The target is a blue light sensor protein from Sphingobacteriaceae, possibly just one domain of it. The site in question spans a helix, several strands and neighbouring loops, and the binder is a 70-residue minibinder.

Target sequence: MYNLIYISTATNLFTEYELMDLLDASRANNLKHNVTGMLLYAEGTFIQVLEGDLEQVNKVLAKIANDRRHKNIIELASGPVEKRNFPDWSMGFASVNADILKEFEGYVNPVDKDFIKTNNTNAAVVMLKSFAENNKLN

Starting binder: MVTLEIFKKLAEQLQKIKDNGQKLSIKQIKKIYDINFDLYKIADVSPDEYEELVFYLLKAFELLYKIAQQ

The predicted pose of the binder on its target:
Amino acid sequence: MYNLIYISTATNLFTEYELMDLLDASRANNLKHNVTGMLLYAEGTFIQVLEGDLEQVNKVLAKIANDRRHKNIIELASGPVEKRNFPDWSMGFASVNADILKEFEGYVNPVDKDFIKTNNTNAAVVMLKSFAENNKLN
Amino acid sequence: MVTLEIFKKLAEQLQKIKDNGQKLSIKQIKKIYDINFDLYKIADVSPDEYEELVFYLLKAFELLYKIAQQ
């Protein structure tokens, strides 16, 4: 089991509709590759953990790198892990419509303090928590 | 575990960005800055590694500043 966390910049700010399209497309694609994780978005910045087999994680990352809707993809950390930290791939972003969005599979409301439940000190988990806290997602 | 190696890898990535003349937005720079600092707060390093940790931590901050000037 391998994980990878990257940060990237949207070429243009995403509307909520574009974020929902990205959620649906990413969740479907990542399930095909048995890749799990969590994607967060705030103010034109994406951060994502990918978890899975190394070869499949790299295939998913290659598709992400070819998506012209974001640039400046910086791998922050990667390495082996014993188990998945985010076994149901999900996406979090702030929305005034969060009550409606909670009906969609894969949306997580980052206002919920426990949306990242693990207490482990895995670097990817720490980086996601840092991003959420410093970008007022929780 | 957040170990010394994470700080080395981050500094190396930032060095490549600077050397290639790649521009980052100020918002992305601040987000990486905050992540680097939060990793430092929980880093698990031996006393012998601490000086090297601080070196790479400060190098990453310096590189972020230099990238911001491009």
């Amino acid at each position: 089991m391998y994980n990878l966390i990257y940060i990237s910049t949207a070429t243009n700010l995403f509307t909520e509709y574009e974020l929902m399209d990205l959620l649906d497309a990413s969740r479907a694609n990542n399930l095909k590759h048995n890749v799990t994780g969590m994607l967060l978005y705030a103010e034109g910045t994406f951060i994502q953990v990918l978890e899975g087999d190394l070869e499949q994680v790299n295939k998913v990352l290659a598709k992400i790198a070819n998506d012209r809707r974001h640039k400046n993809i910086i791998e922050l950390a990667s390495g082996p892990v014993e188990k998945r930290n985010f076994p149901d791939w999900s996406m979090g972003f702030a929305s005034v419509n969060a009550d409606i969005l909670k009906e969609f599979e894969g949306y997580v409301n980052p206002v919920d303090k426990d949306f990242i439940k693990t207490n482990n000190t895995n670097a990817a988990v720490v980086m996601l928590k840092s991003f959420a806290e410093n970008n007022k997602l929780n | 575990m957040v170990t010394l190696e994470i700080f080395k890898k981050l500094a190396e990535q930032l060095q490549k960005i600077k050397d290639n003349g790649q521009k980052l937005s100020i918002k992305q720079i601040k987000k990486i800055y905050d992540i680097n600092f939060d990793l430092y707060k929980i880093a698990d390093v031996s006393p012998d590694e601490y000086e090297e940790l601080v070196f790479y931590l400060l190098k990453a901050f310096e590189l972020l500043y230099k990238i911001a000037q491009q």

Every structure and every effect on binding here is a computational judgement about a modelled interface, with nothing measured.

## Design 1: positions 6, 17 and 38

Problem: How is binding affected by leucine in place of Ile6, proline in place of Ile17 and asparagine in place of Asp38? The isoleucines touch the target's Ala123 and Ile74 respectively, and the aspartate hydrogen-bonds to its Ser130 and Asn134.

Solution: Very negatively, in the prediction, with no reliable complex. Proline may disrupt the first helix, though no replacement is isolated.

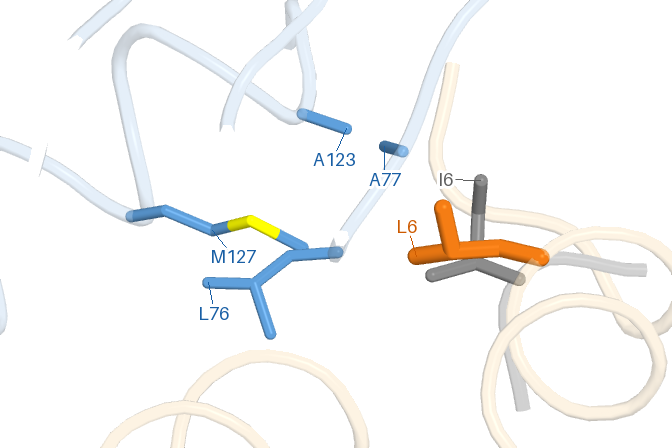
Leucine (orange) in place of Ile6 (gray), with target Leu76, Ala77, Ala123 and Met127 (blue). Dashes in these pictures mark polar contacts in a single prediction; the text goes by what most predictions agree on, which may be fewer bonds.

## Design 2: positions 28, 31 and 35

Problem: What happens to engagement with leucine in place of Gln28 and serines in place of Lys31 and Ile35? Gln28 hydrogen-bonds to target Thr9, Lys31 salt-bridges target Glu43, and Ile35 rests against target Met127.

Solution: Probably much weaker engagement, as the modelled binder finds no convincing position. Stripping polar and hydrophobic contacts from the second helix together is a plausible cause.

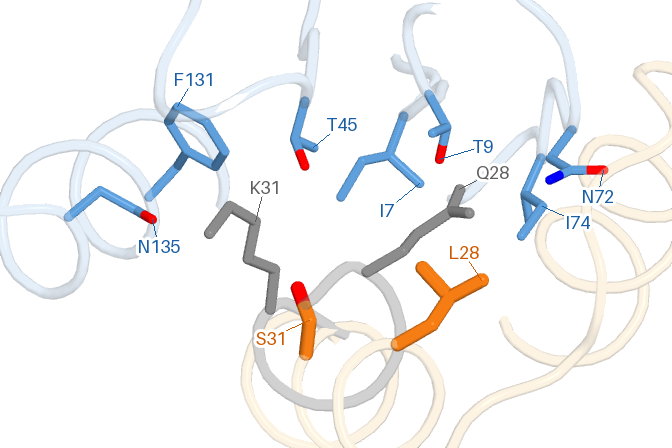
Leu28 and Ser31 overlaid on the earlier pose, near target Thr9, Thr45, Phe131 and Asn135.

## Design 3: positions 1 and 34

Problem: Does binding rise with histidine in place of Met1 and glutamate in place of Asp34? Met1 shares a backbone hydrogen bond with target Thr121, and Asp34 touches target Asn134.

Solution: No, predicted binding stays flat, so the start is retained. His1 only grazes the target, while Glu34 preserves the old charge and contact.

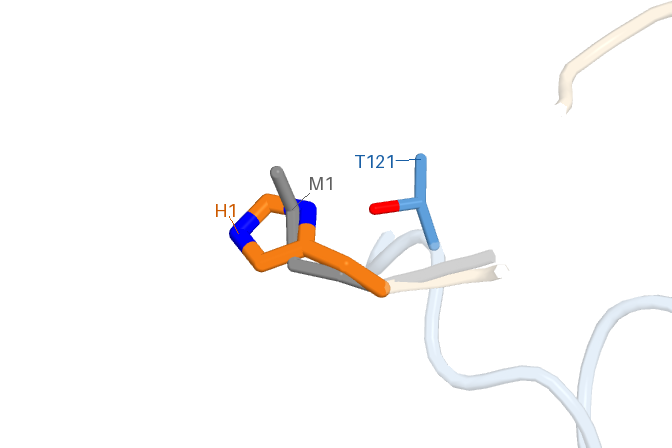
Histidine in place of Met1, beside target Thr121.

## Design 4: positions 13, 38 and 42

Problem: Are arginine in place of Gln13, glutamate in place of Asp38 and alanine in place of Ile42 favourable or unfavourable together? Gln13 grazes target Glu75, Asp38 bonds to target Ser130 and Asn134, and Ile42 touches target Val126.

Solution: Favourable, as computed, making this the best design so far. The binder shifts: Arg13 meets target Asn72 and Ile74, Glu38 holds only target Ser130, and Ala42 brushes target Met127. Contacts along the first helix also rearrange, so no single replacement earns the credit.

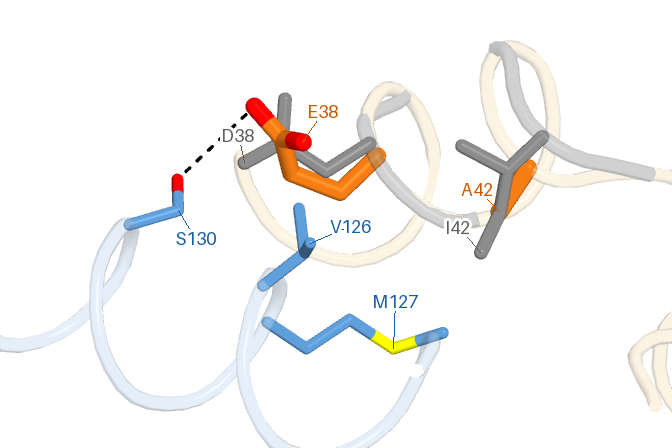
Glu38 and Ala42 near target Val126, Met127 and Ser130, with the old binder overlaid on the new pose.

## Design 5: positions 27 and 38

Problem: Up, down, or flat: binding with asparagine in place of Lys27 and aspartate in place of Glu38? Lys27 salt-bridges target Glu43, and Glu38 bonds to target Ser130.

Solution: Up, in the prediction, and both carry forward. The binder shifts again, with Asn27 hydrogen-bonding to target Thr45. Asp38 bonds to target Ser130 and Asn134, which may outweigh repulsion from the target's nearby Glu133.

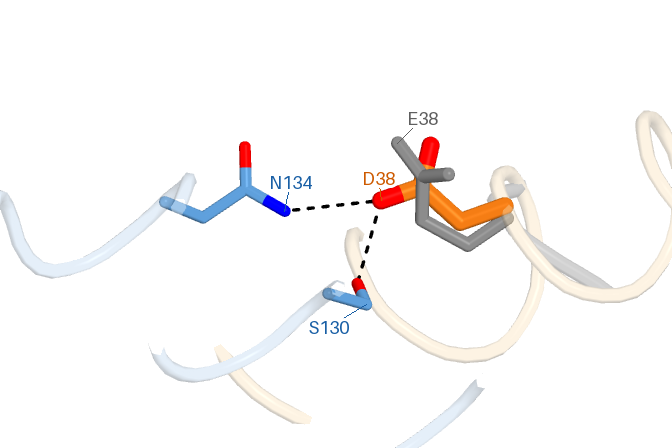
Aspartate in place of Glu38 near target Ser130 and Asn134, with the old binder overlaid on the new pose.

## Design 6: position 53

Problem: How is binding affected by isoleucine in place of Leu53, a third-helix residue with no lasting target contact?

Solution: It isn't, really, as modelled, and leucine stays. Isoleucine makes no lasting contact either, which probably explains the indifference.

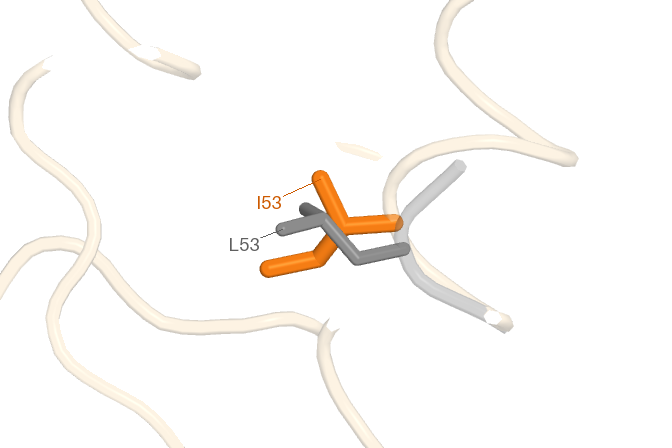
Isoleucine in place of Leu53, with no target residue nearby.

## Design 7: position 24

Problem: What happens to engagement with arginine in place of Leu24, a loop residue lying against target Asn72 and Ile74?

Solution: Much weaker engagement is predicted, with no dependable arrangement. A long, charged side chain probably suits the target's hydrophobic Ile74 poorly.

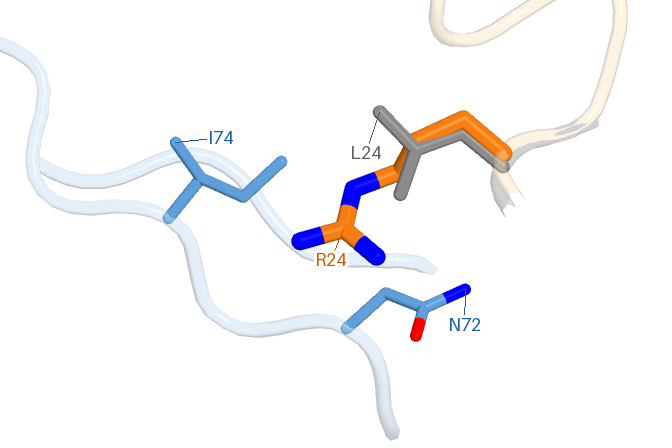
Arg24 overlaid on the earlier pose, near target Asn72 and Ile74.

## Design 8: position 39

Problem: Does binding rise with tryptophan in place of Leu39, which nestles against Ala123, Val126 and Met127 on the target's helix?

Solution: No, predicted binding falls sharply, and the binder's placement becomes uncertain. Tryptophan is probably too bulky to fit between the helices.

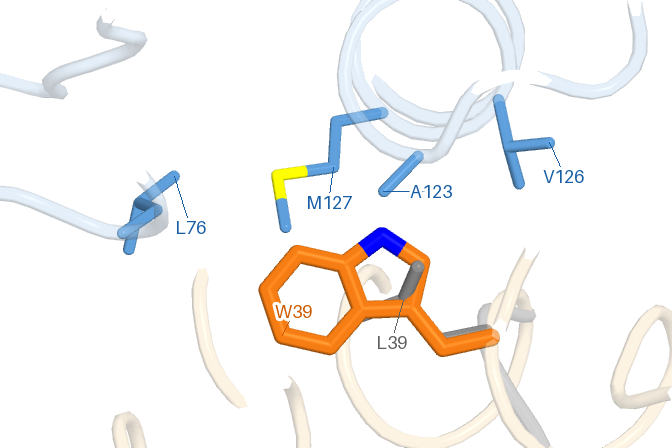
Trp39 overlaid on the earlier pose, near target Leu76, Ala123, Val126 and Met127.

## Design 9: position 28

Problem: Is glutamate in place of Gln28 favourable or unfavourable? The glutamine hydrogen-bonds to target Thr9 and the backbone of target Asn72.

Solution: Strongly unfavourable, as computed, with no trustworthy complex. Glutamate has a similar shape but adds charge and cannot donate hydrogen bonds, suggesting that the amide matters.

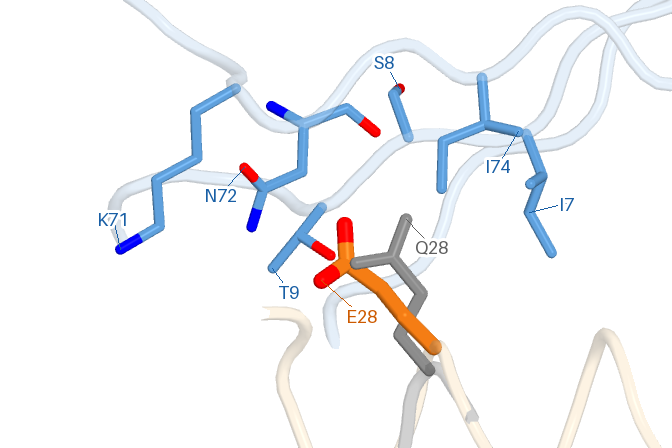
Glu28 overlaid on the earlier pose, near target Ile7, Ser8, Thr9 and Asn72.

## Design 10: position 10

Problem: Up, down, or flat: binding with histidine in place of Leu10, which leans from the first helix onto target Leu76?

Solution: Down, in the prediction. Histidine only skims that leucine, and its polar ring is probably a poorer match for a greasy surface.

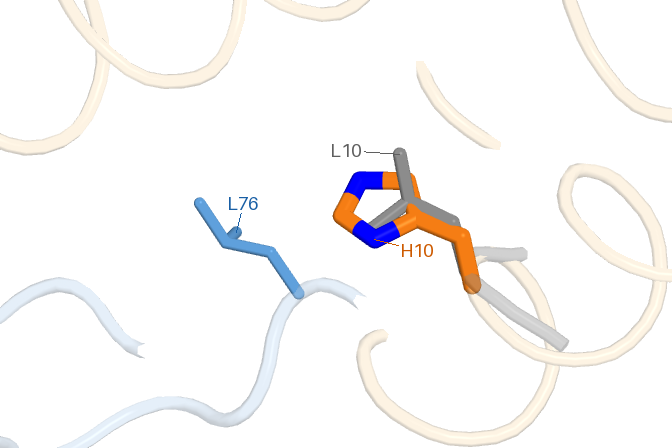
Histidine in place of Leu10, beside target Leu76.

## Design 11: position 18

Problem: How is binding affected by alanine in place of Lys18, a first-helix residue without a persistent target contact?

Solution: Positively, as modelled, and this becomes the best design so far. Alanine has no persistent contact either, so contacts don't explain the gain.

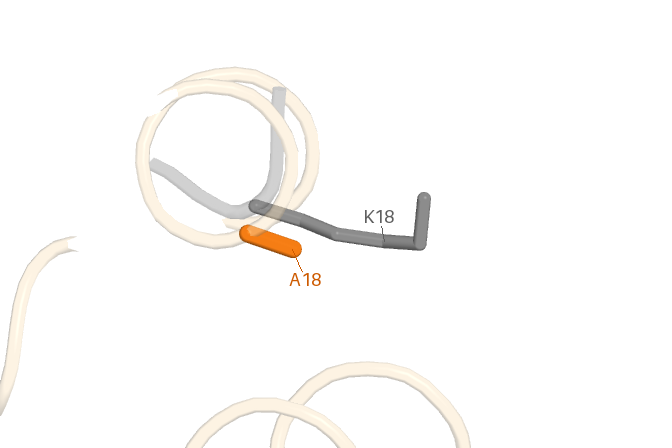
Alanine in place of Lys18, with no target residue nearby.

## Design 12: positions 28 and 35

Problem: What happens to engagement with histidine in place of Gln28 and glutamine in place of Ile35? Gln28 bonds to target Thr9 and Asn72, while Ile35 touches target Met127.

Solution: Far weaker engagement is expected, and no clear binding mode emerges. Histidine may miss the amide's hydrogen bonds, and glutamine may spoil hydrophobic packing, but their effects cannot be separated.

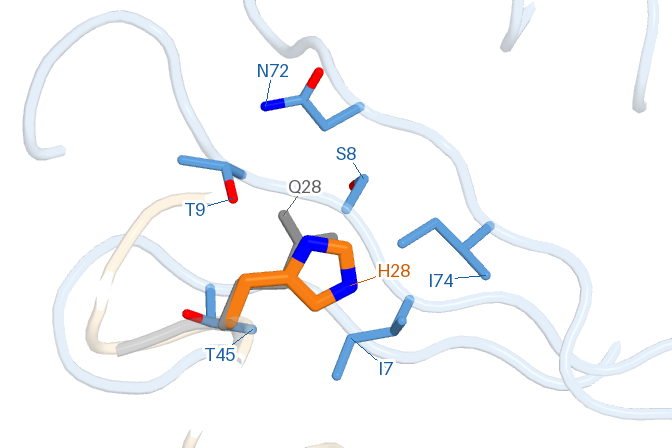
His28 overlaid on the earlier pose, near target Ile7, Thr9 and Asn72.

## Design 13: position 1

Problem: Does binding rise with glutamine in place of Met1, whose backbone bonds to that of target Thr121?

Solution: No, computed binding stays flat, and methionine remains. Gln1 merely brushes target Thr121, Asn122 and Ala123, suggesting that the terminal hydrogen bond contributes little.

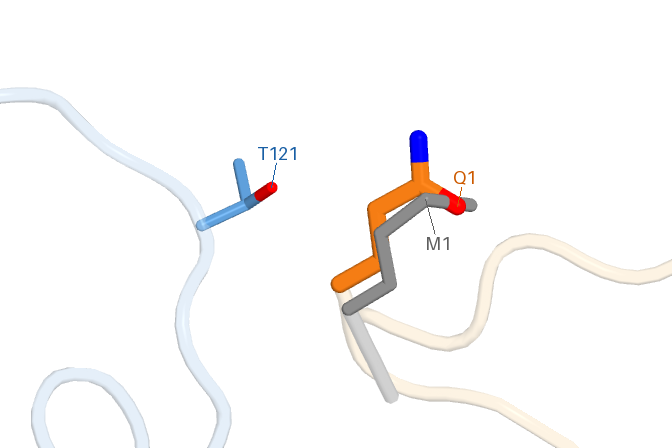
Glutamine in place of Met1, beside target Thr121.

## Design 14: position 39

Problem: With Ala18 now present, is tryptophan in place of Leu39 favourable or unfavourable? Here the leucine contacts target Met127.

Solution: Strongly unfavourable again, with no reliable complex predicted. Crowding remains the likely reason.

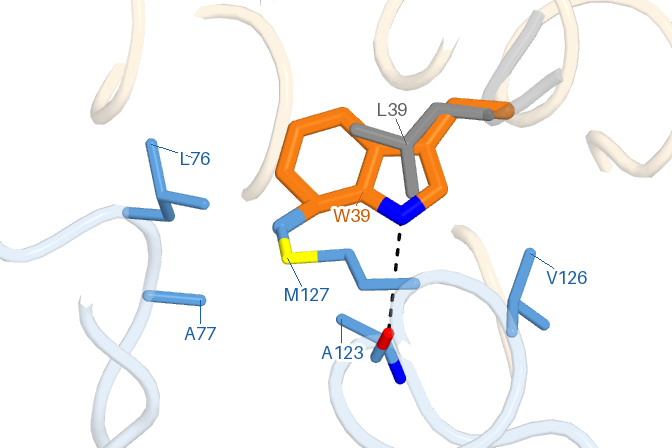
Tryptophan in place of Leu39, near target Leu76, Ala123, Val126 and Met127.

## Design 15: position 38

Problem: Up, down, or flat: binding with glutamate in place of Asp38, which hydrogen-bonds to target Ser130 and Asn134?

Solution: Far down, in the prediction. Glu38 still touches the serine but loses both bonds, probably because its extra carbon misplaces the carboxylate. Design 4 may have improved despite this replacement, or accommodated it through its shifted pose.

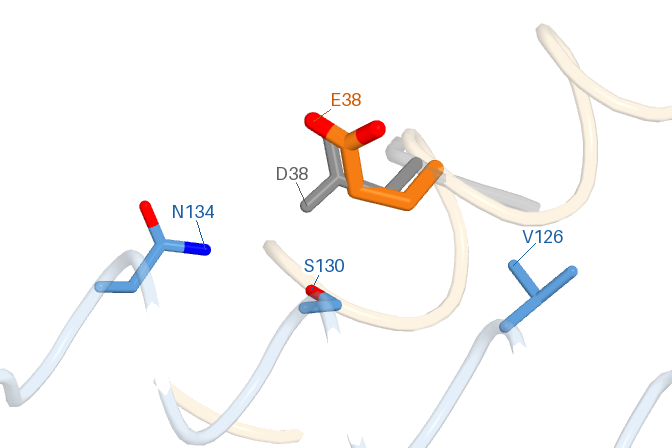
Glutamate in place of Asp38, near target Val126, Ser130 and Asn134.

## Design 16: position 25

Problem: How is binding affected by alanine in place of Ser25, a loop residue grazing target Thr9?

Solution: Positively, as computed, giving a new best design so far. Ala25 makes equally light contact, but binder Gln28 now also bonds to the backbone of target Ile7 and touches target Ser8. The benefit may come indirectly, from a better-seated glutamine.

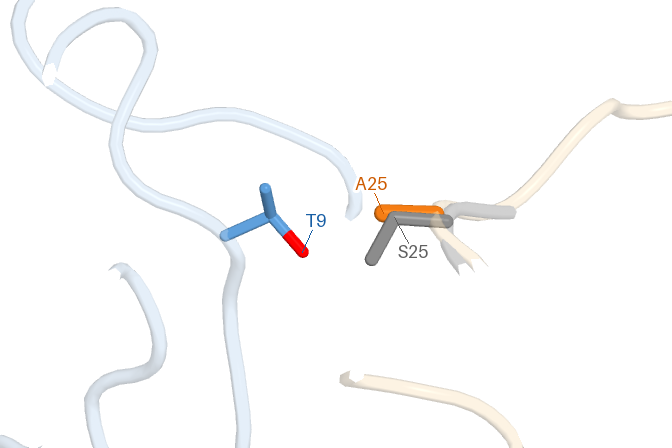
Alanine in place of Ser25, beside target Thr9.

## Design 17: position 1

Problem: With Ala25 present, what happens to engagement with glutamine in place of Met1, still backbone-bonded to target Thr121?

Solution: Probably no change in modelled engagement, so Met1 stays. Gln1 again only skims the target, and binder Arg13 loses a hydrogen bond to target Glu75's backbone at little apparent cost.

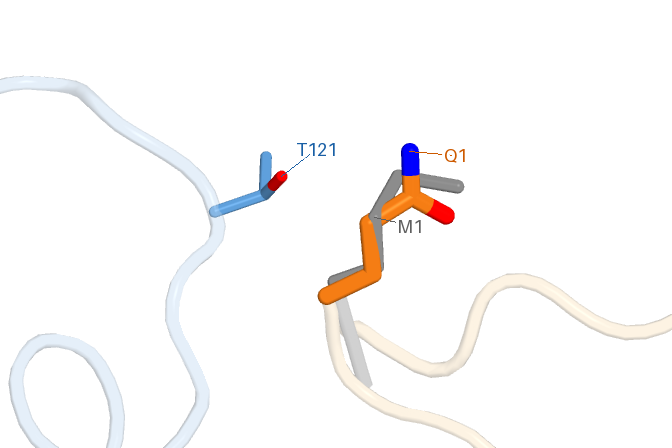
Glutamine in place of Met1, next to target Thr121.

## Design 18: positions 1 and 28

Problem: Does binding rise with glutamine in place of Met1 and glutamate in place of Gln28? Met1 bonds to target Thr121, and Gln28 to target Thr9 and the backbones of target Ile7 and Asn72.

Solution: No, predicted binding falls steeply, leaving no credible placement. Glutamate is the likely cause, since alone it is damaging whereas Gln1 is neutral.

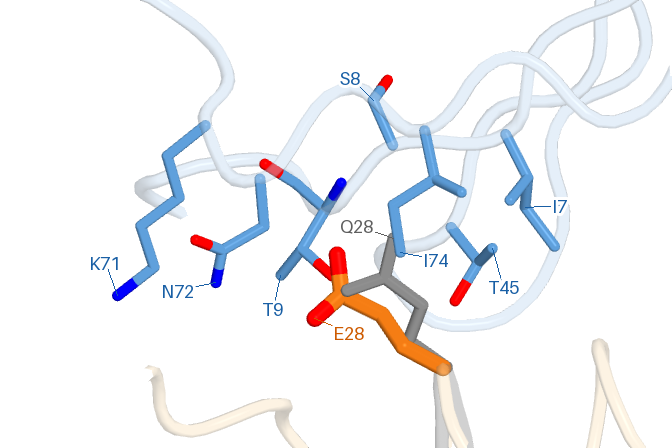
Glu28 overlaid on the earlier pose, near target Ile7, Ser8, Thr9 and Asn72.

## Design 19: positions 13 and 31

Problem: Are tyrosine in place of Arg13 and glutamate in place of Lys31 favourable or unfavourable together? Arg13 salt-bridges target Glu75. Lys31 salt-bridges target Glu43 and contacts target Thr45, Phe131 and Asn135.

Solution: Strongly unfavourable, as modelled, with no settled complex. Both positive charges disappear, and Glu31 may repel target Glu43, though neither replacement is tested alone.

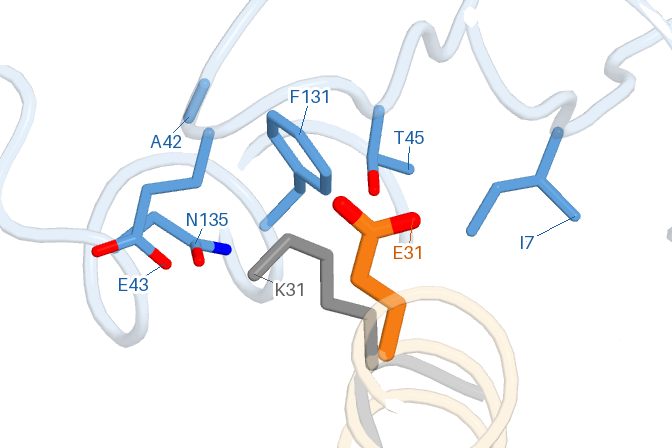
Glu31 overlaid on the earlier pose, near target Glu43, Thr45, Phe131 and Asn135.

## What this target wants

Design 16 is the overall best, with far better predicted binding than the start. It carries Arg13, Ala18, Ala25, Asn27 and Ala42.

Final binder: MVTLEIFKKLAERLQKIADNGQKLAINQIKKIYDINFDLYKAADVSPDEYEELVFYLLKAFELLYKIAQQ

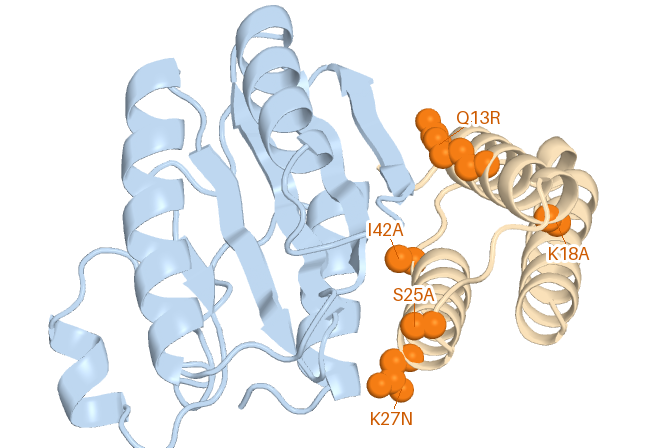
The final complex, with the target pale blue, the binder pale orange and side chains that differ from the start as orange spheres.

The predictions favour an interface built around the binder's second helix, with closely fitted polar groups. The clearest preferences are a neutral amide at Gln28, bonding to target Thr9 and nearby backbone, and a short carboxylate at Asp38, bridging target Ser130 and Asn134. Positive Arg13 and Lys31 complement target Glu75 and Glu43, although their evidence comes from combined replacements.

They also favour medium-sized hydrophobic residues: Leu10 against target Leu76, Leu24 against target Ile74, and Leu39 and probably Ile35 against target Met127. Alanine is preferred at binder positions 18 and 25 despite little direct contact, while positions 1 and 53 tolerate the replacements tried.

The predictions argue against glutamate at binder position 28 or 38, tryptophan's bulk at 39, arginine's charge at 24 and histidine's polar ring at 10. Less certainly, they discourage proline in the first helix and a negative charge at 31.